# Side-chain substitutions in a minibinder against Geodia barretti cathepsin L

Target, cathepsin L from Geodia barretti (possibly a single domain): MSGSVAVPTGDEKELQAAVASVGPVAVAVDGRNKAFRYYSSGVYDASRCSSSNIQHAMVVTGYGTFSGKDYWLVKNSWGSHWGMEGYILMSRNQYNQCGIATDASYPTL

Starting minibinder, 81 residues: MLDETIDASELKGVKADDSLDEIVKLVGEHLGGREFEVIDAEADGTYAEARSKDGKLRMRVRRLPNDATNTPLVFIRVWEA

Structure prediction before any mutation:
Amino acid sequence: MSGSVAVPTGDEKELQAAVASVGPVAVAVDGRNKAFRYYSSGVYDASRCSSSNIQHAMVVTGYGTFSGKDYWLVKNSWGSHWGMEGYILMSRNQYNQCGIATDASYPTL
Amino acid sequence: MLDETIDASELKGVKADDSLDEIVKLVGEHLGGREFEVIDAEADGTYAEARSKDGKLRMRVRRLPNDATNTPLVFIRVWEA
């Protein structure tokens, strides 16, 4: 059956494998915190966000490590003036922070 | 009024692993042969900002590691100052 494949809920290792193998993976995060709205640079590490109350859709396009901090490379839809040229680096491997891996999926051909 | 953000892979002759100085130069060539002077940069090669010699344009270049592809993501923003 074609359609989409869901990454196992909350499983950041499986999210990483999916991004590495297929590229863009659709995700939703808890984007309610003002720190998210005003994000400008660096690895986003929210002091308070929900791993289950996720309402903001984005696309994970990569991952890496910067200055000792693991991150997801995530494309937002708020234009290139927001964040790092339209991207946010979100904490990776920090207990599914902000629900990055809670509802992740990608299409199948 | 010019204000564009461009993925470096979309520019002919620009490679993601070129130095940021080289990328600035190549973008200037794309923009009608304009010369840019780098005015700010991170020592680790992840960020540069430049200004055209006539003072009318600014450029920001940012390199973001991407271990999924083993090819850095390089973004270029050019705008009228």
């Amino acid at each position: 059956m074609s359609g989409s494949v869901a990454v196992p809920t909350g499983d950041e290792k499986e999210l990483q494998a999916a991004v590495a193998s297929v590229g863009p993976v659709a995700v939703a995060v808890d984007g309610r915190n003002k720190a998210f709205r005003y994000y400008s640079s660096g690895v986003y590490d929210a002091s308070r966000c929900s791993s289950s109350n996720i309402q903001h859709a984005m696309v994970v396009t990569g991952y890496g490590t910067f200055s000792g901090k693991d991150y997801w490379l995530v494309k937002n839809s708020w234009g290139s003036h927001w964040g790092m040229e339209g991207y946010i680096l979100m904490s990776r491997n920090q207990y599914n922070q902000c629900g990055i891996a809670t509802d992740a999926s990608y299409p199948t051909l | 009024m010019l204000d564009e953000t461009i993925d470096a892979s979309e520019l002919k002759g620009v490679k993601a692993d070129d130095s940021l100085d080289e990328i600035v130069k190549l973008v200037g060539e794309h923009l009608g042969g304009r010369e840019f002077e780098v005015i700010d940069a991170e020592a680790d090669g992840t960020y540069a900002e430049a200004r055209s010699k006539d003072g009318k344009l600014r450029m920001r270049v940012r390199r973001l590691p991407n271990d999924a592809t083993n090819t850095p993501l390089v973004f270029i923003r050019v705008w009228e100052a």

The site lay on target strands bearing Tyr63, Tyr71, Leu73 and Tyr87, next to the loop residues Ser80, His81, Met84 and Glu85. The binder met it with strands 1, 4 and 5 and the loop that includes Pro65 to Ala68.

All structures and binding outcomes here are predictions, with no measurements behind them. Each trial was made on, and compared with, the best design so far, called the template.

## 1. D7L

Asp7, on binder strand 1, had no stable contact with the target. Predicted affinity was lower with leucine, and the template was kept. The variant could not be placed reliably on the target, leaving the cause unclear.

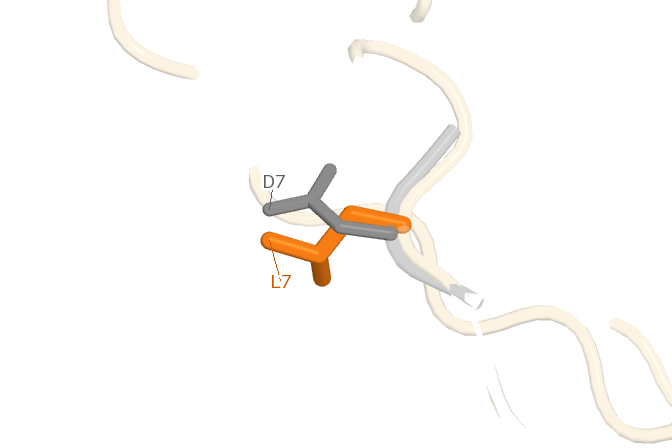
D7L overlaid on the template, with the old side chain gray and the new one orange; target residues, blue in close-ups, are too distant to appear here. Each close-up shows one of several predicted models, with close polar atoms joined by dashes; the discussion ignores those that don't recur across predictions.

## 2. D67S/L73S

Binder Asp67 formed a backbone-to-backbone hydrogen bond with target Tyr63 and lay against Tyr63 and Gly64, while binder Leu73 touched target Leu73 and Tyr87. The pair of serines was predicted to impair binding and was dropped. No dependable binding mode emerged. The smaller side chains may have given up useful packing, but their effects could not be separated.

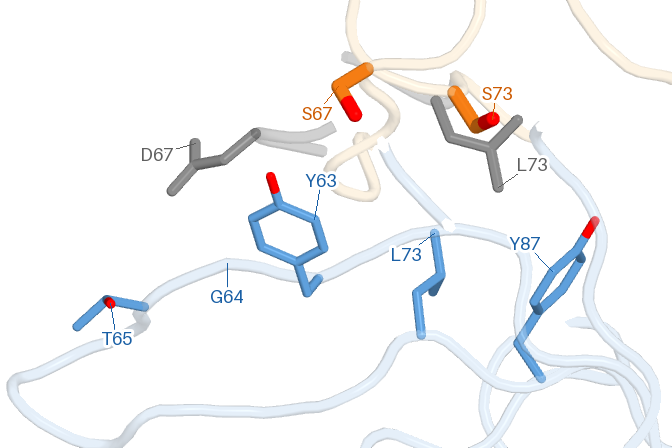
D67S/L73S overlaid on the template, near target Tyr63, Gly64, Leu73 and Tyr87.

## 3. F75A

Phe75, on binder strand 5, rested against target Glu85 and Tyr87. Alanine was predicted to be damaging, so the template stood. The variant's position was uncertain, but cutting the ring back to a methyl group plausibly left a gap beside target Tyr87.

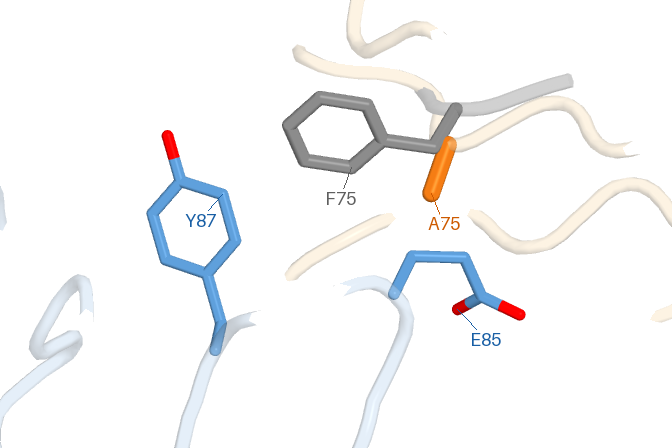
F75A overlaid on the template, beside target Glu85 and Tyr87.

## 4. L64I/F75I

Leu64, on binder strand 4, touched target Met84, and binder Phe75 touched target Glu85 and Tyr87. With isoleucine at both positions, predicted affinity was higher, and this variant became the template.

Ile64 reached target Tyr71 and Leu73 as well as Met84, while Ile75 kept the partners of the old ring. Binder Arg60 also came against target Glu85. Beta-branched side chains favor strands and may have fitted this surface more closely, although neither substitution can be credited alone.

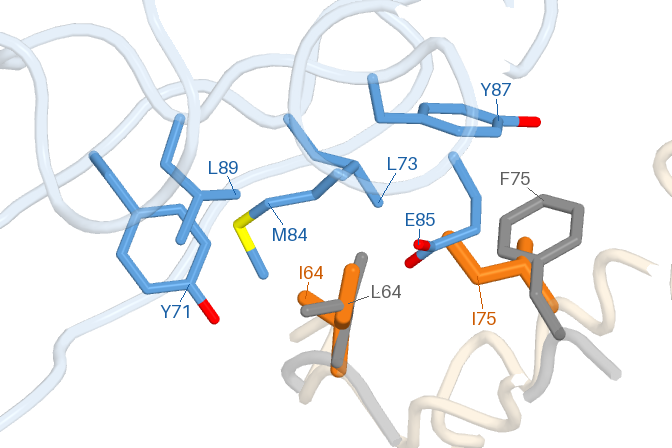
L64I/F75I among target Tyr71, Leu73, Met84, Glu85 and Tyr87.

## 5. P65L/D67R

In the binder loop, the backbones of Pro65 and Asp67 were hydrogen-bonded to target Tyr71 and Tyr63, respectively. Replacing both was predicted to diminish binding sharply, and neither change was kept. The complex could not be modelled with confidence. Proline restricts the backbone, so its loss may have loosened the loop, though the charge reversal could also be responsible.

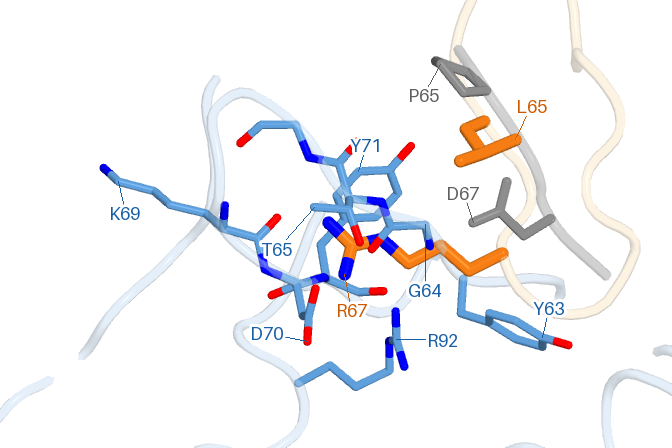
P65L/D67R overlaid on the template, near target Tyr63, Gly64 and Tyr71.

## 6. L73R/R77S

On binder strand 5, Leu73 contacted target Leu73 and Tyr87, and Arg77 lay along target Ser80, His81 and Glu85. Predicted affinity was far lower for the variant, which was discarded. It found no reliable orientation. A charge against a hydrophobic patch and a serine too short to reach the target loop are both possible causes.

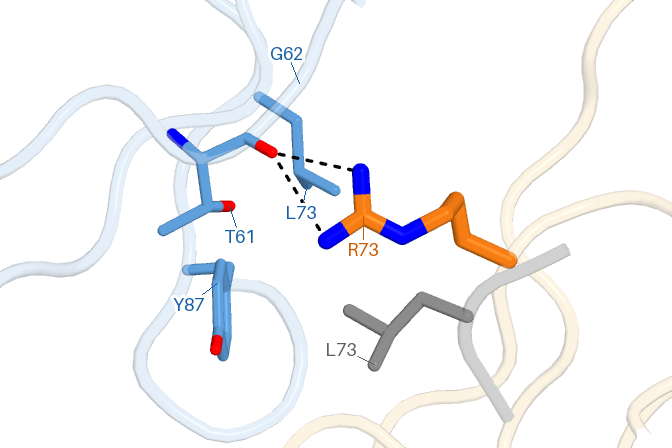
L73R near target Thr61, Gly62, Leu73 and Tyr87.

## 7. V38I/T69L

Neither Val38, on binder strand 2, nor Thr69, in a binder loop, touched the target consistently. Together the substitutions were predicted to improve binding, and both entered the template. The new residues also lacked steady contacts, and binder Ala68 lost touch with target Val19, so the interface did not explain the gain.

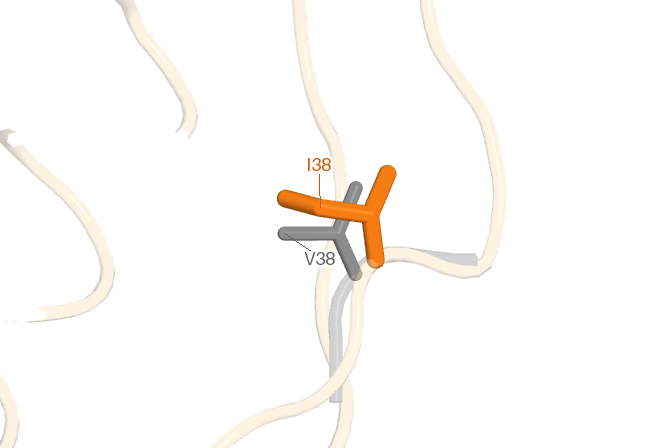
V38I, with no target residue near enough to draw.

## 8. L73A/R77K

Binder Leu73 sat against target Leu73 and Tyr87. Binder Arg77 hydrogen-bonded to target Ser80 and touched His81 and Glu85. This pair was predicted to be severely damaging and was not adopted.

Ala73 only grazed target Leu73, and Lys77 touched target Ser80 and Glu85 without the hydrogen bond or the His81 contact. Losses at either position may have outweighed the new contacts made by binder Thr5 and Ala68.

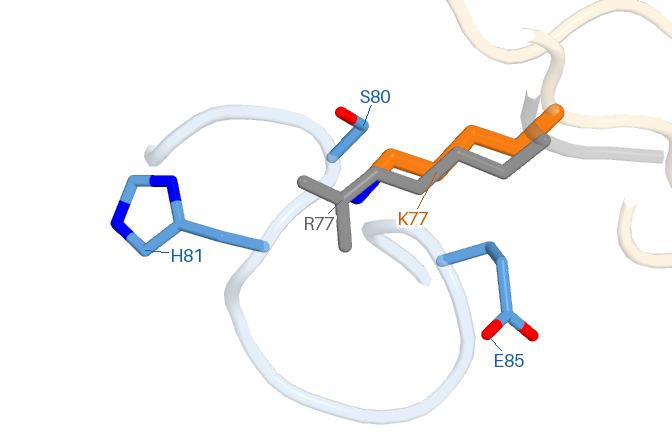
R77K beside target Ser80, His81 and Glu85.

## 9. D44E/R60M

Binder loop residue Asp44 brushed target Phe66, while Arg60, on binder strand 4, formed a salt bridge with target Glu85. The substitutions were predicted to impair binding, leaving the template unchanged. Glu44 made no lasting contact. Met60 still touched Glu85 but could not pair with its charge, which is the likelier cause, though it was not tested alone.

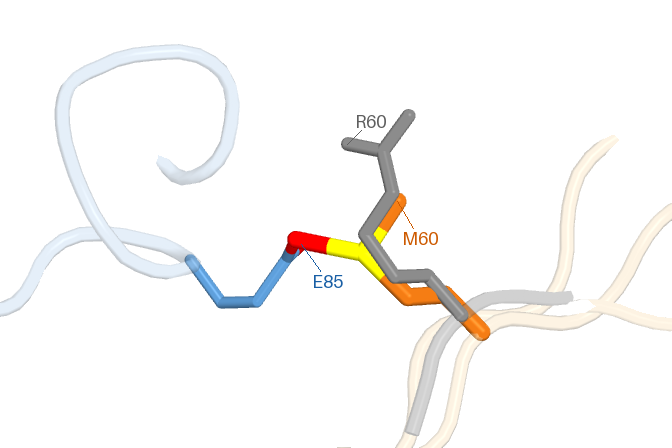
R60M beside target Glu85.

## 10. D67V

Binder Asp67 lay against target Tyr63, their backbones hydrogen-bonded. Valine gave lower predicted affinity and was set aside. Both interactions survived and others appeared elsewhere, so the contacts did not account for the result. Aspartate may suit the shape or solvent exposure of this loop better.

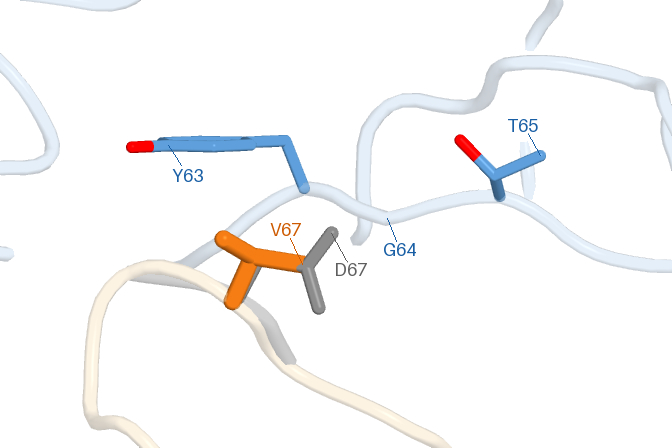
D67V beside target Tyr63, Gly64 and Thr65.

## 11. D17T

Asp17 occupied a binder loop and had no regular partner on the target. Threonine was predicted to be tolerated, with about the same affinity, and the template retained aspartate. Thr17 did not engage the target either, consistent with the neutral result.

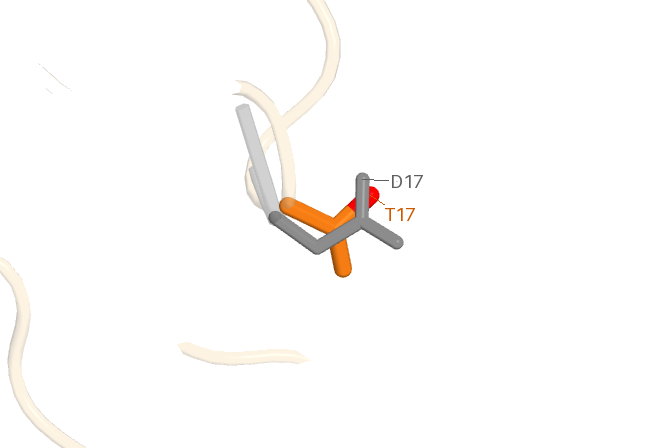
D17T, with no target residue within drawing range.

## 12. L73T

Binder Leu73 was in contact with target Leu73 and Tyr87. Threonine was predicted to boost binding greatly, giving a new template.

Thr73 touched only target Leu73, which binder Asn66 no longer reached. Meanwhile, binder Thr5 gained a hydrogen bond from its backbone to target Ser80, another to the backbone of Glu85, and packing against Glu85. A compact, strand-favoring residue at position 73 may have let the sheet settle so that strand 1 met the target loop more fully.

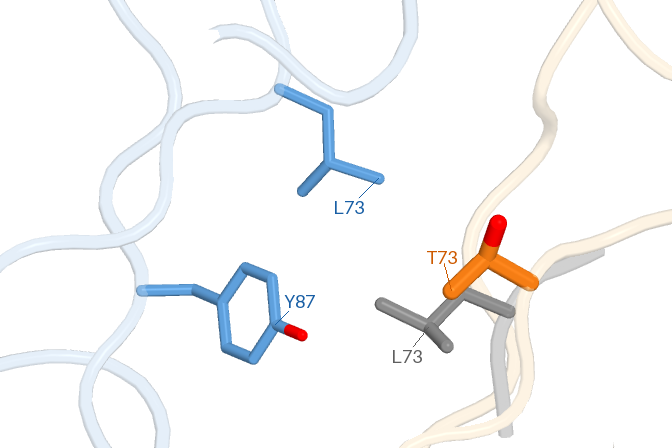
L73T facing target Leu73 and Tyr87.

## 13. D18S

Asp18, in a binder loop, made no persistent contact with the target. Predicted affinity was much lower with serine, so aspartate stayed. Ser18 was likewise unengaged, and binder Thr5 lost its packing against target Glu85. That small change hardly explains so large an effect, which may have arisen within the binder's own fold.

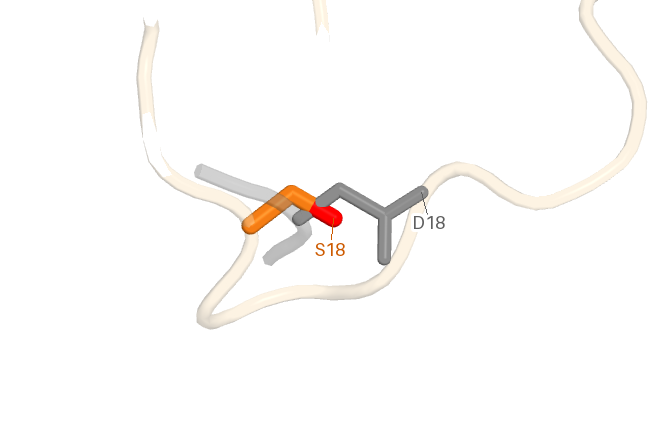
D18S, with no target residue close enough to show.

## 14. I64L/I75F

Binder Ile64 contacted target Tyr71, Leu73 and Met84, and binder Ile75 contacted target Tyr87. Restoring the starting residues was predicted to impair binding severely, and the isoleucines remained. The variant had no well-defined placement. As in trial 4, the isoleucine pair appeared to fit better, with the share of each unresolved.

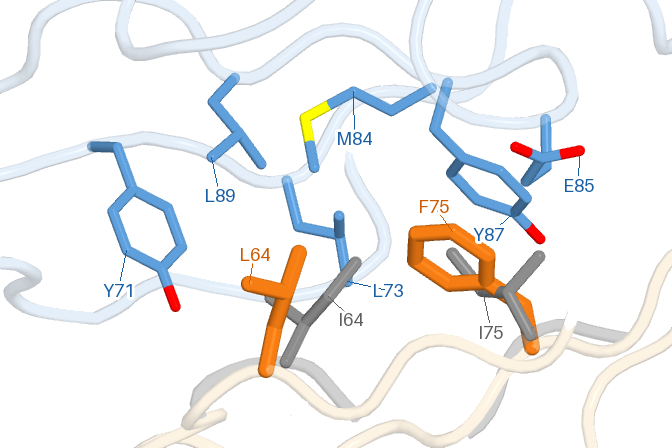
I64L/I75F among target Tyr71, Leu73, Met84, Glu85 and Tyr87.

## 15. R62Y

Arg62, on binder strand 4, lay across target Met84 and Glu85 and formed a salt bridge with the latter. Tyrosine was predicted to be highly damaging and was rejected. It touched the same residues but lost the charge pairing. Binder Arg77 gained a salt bridge to Glu85, apparently without compensating, which suggests that the location of the positive charge mattered.

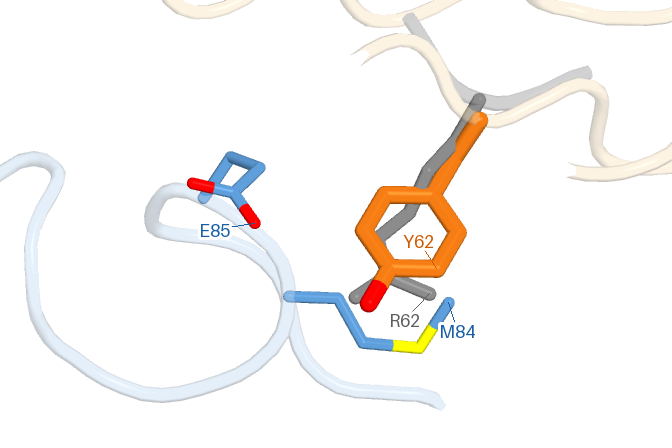
R62Y against target Met84 and Glu85.

## 16. I75L

Binder Ile75 rested on target Tyr87. Predicted affinity was essentially unchanged with leucine, and the template kept isoleucine. Leu75 preserved the contact, while hydrogen bonding to target Ser80 passed from binder Thr5 to the backbone of binder Asp3. A medium-sized aliphatic side chain seemed sufficient here, with or without beta branching.

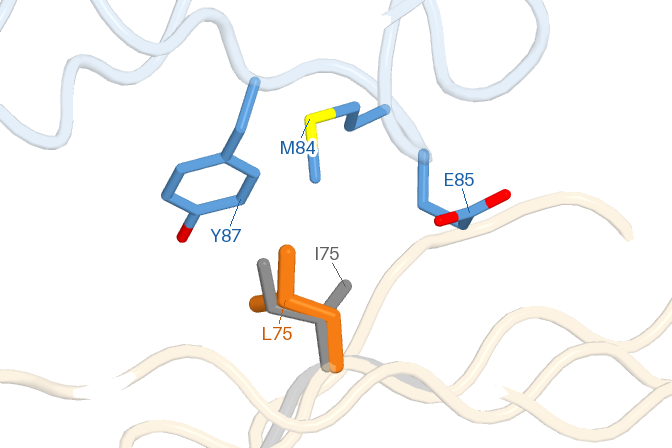
I75L near target Met84, Glu85 and Tyr87.

## 17. R60E/T73V

Binder Arg60 was salt-bridged to target Glu85, and binder Thr73 touched target Leu73. The double substitution was predicted to diminish binding greatly and was not carried forward. No trustworthy model of the complex resulted. Repulsion between binder Glu60 and target Glu85 is a plausible cause, but loss of the threonine hydroxyl may also have contributed.

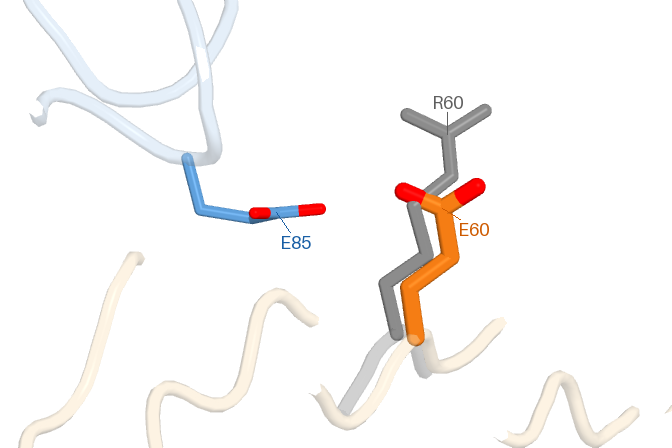
R60E beside target Glu85.

## 18. D7L

Binder Asp7 still had no stable target contact. On this template, leucine was predicted to be advantageous, and it was adopted. Leu7 lay against target Tyr87, probably extending the hydrophobic interface. The same substitution had lowered predicted affinity in trial 1, so its value depended on the intervening changes. Perhaps L73T had freed room beside Tyr87.

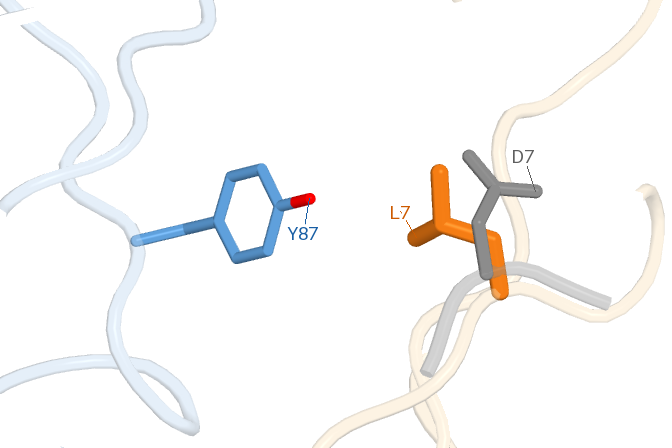
D7L beside target Tyr87.

## 19. L7Y

Binder Leu7 touched target Tyr87. With tyrosine, predicted affinity was far lower, and leucine was retained.

Tyr7 kept that contact and hydrogen-bonded to target Lys75 and Tyr87. However, binder Thr5 lost its hydrogen bonds to target Ser80 and its packing against Glu85, while binder Asp3 and Arg77 bonded to Ser80 instead. The larger ring may have displaced strand 1 at a cost that the new bonds did not repay.

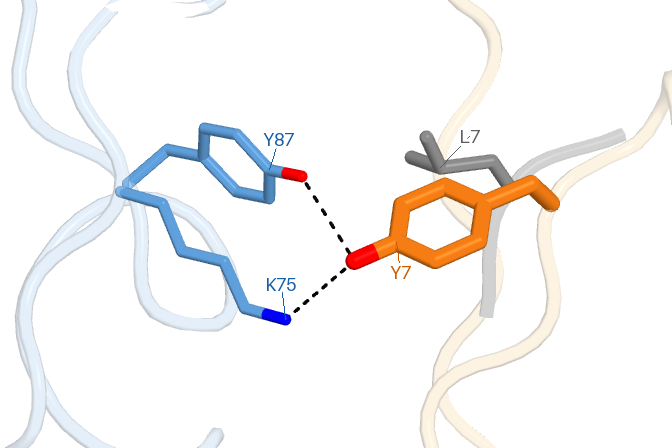
L7Y near target Lys75 and Tyr87.

## The final design

The best design came from trial 18 and carried D7L/V38I/L64I/T69L/L73T/F75I. Its interface was modelled with confidence, and its predicted affinity was far higher than that of the starting design.

Final sequence: MLDETILASELKGVKADDSLDEIVKLVGEHLGGREFEIIDAEADGTYAEARSKDGKLRMRVRRIPNDALNTPTVIIRVWEA

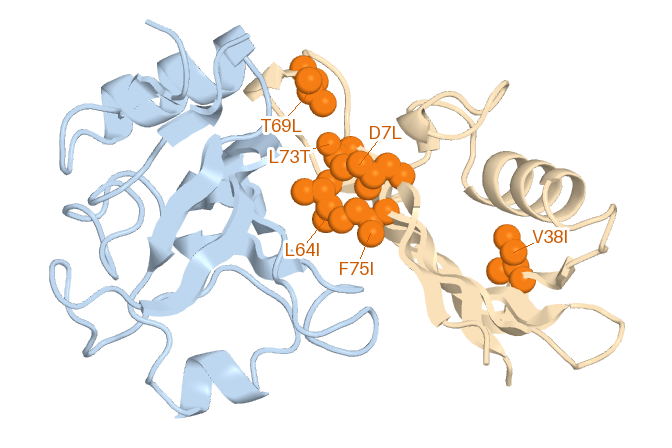
The final complex, with the target pale blue, the binder pale orange and side chains that differ from the start as orange spheres.

## What the target wants from a binder

The predictions favored moderately sized side chains over target Tyr71, Leu73, Met84 and Tyr87: in the binder, isoleucine at 64, isoleucine or leucine at 75, threonine at 73 and, once the other substitutions were present, leucine at 7. They also favored arginines at binder positions 60 and 62, both paired with target Glu85.

On one flank, binder Thr5 and Arg77 held the target loop from Ser80 to Glu85. On the other, binder Pro65, Asn66 and Asp67 made hydrogen bonds involving backbone atoms with target Tyr71, Thr61 and Tyr63. Binder Asp18 and the Ile38/Leu69 pair were preferred despite making no steady contact.

The predictions argued against tyrosine at binder positions 7 and 62, alanine at 75 and valine at 67. Replacing Arg60, Pro65 or Arg77 also looked unfavorable, although each was changed only alongside another residue.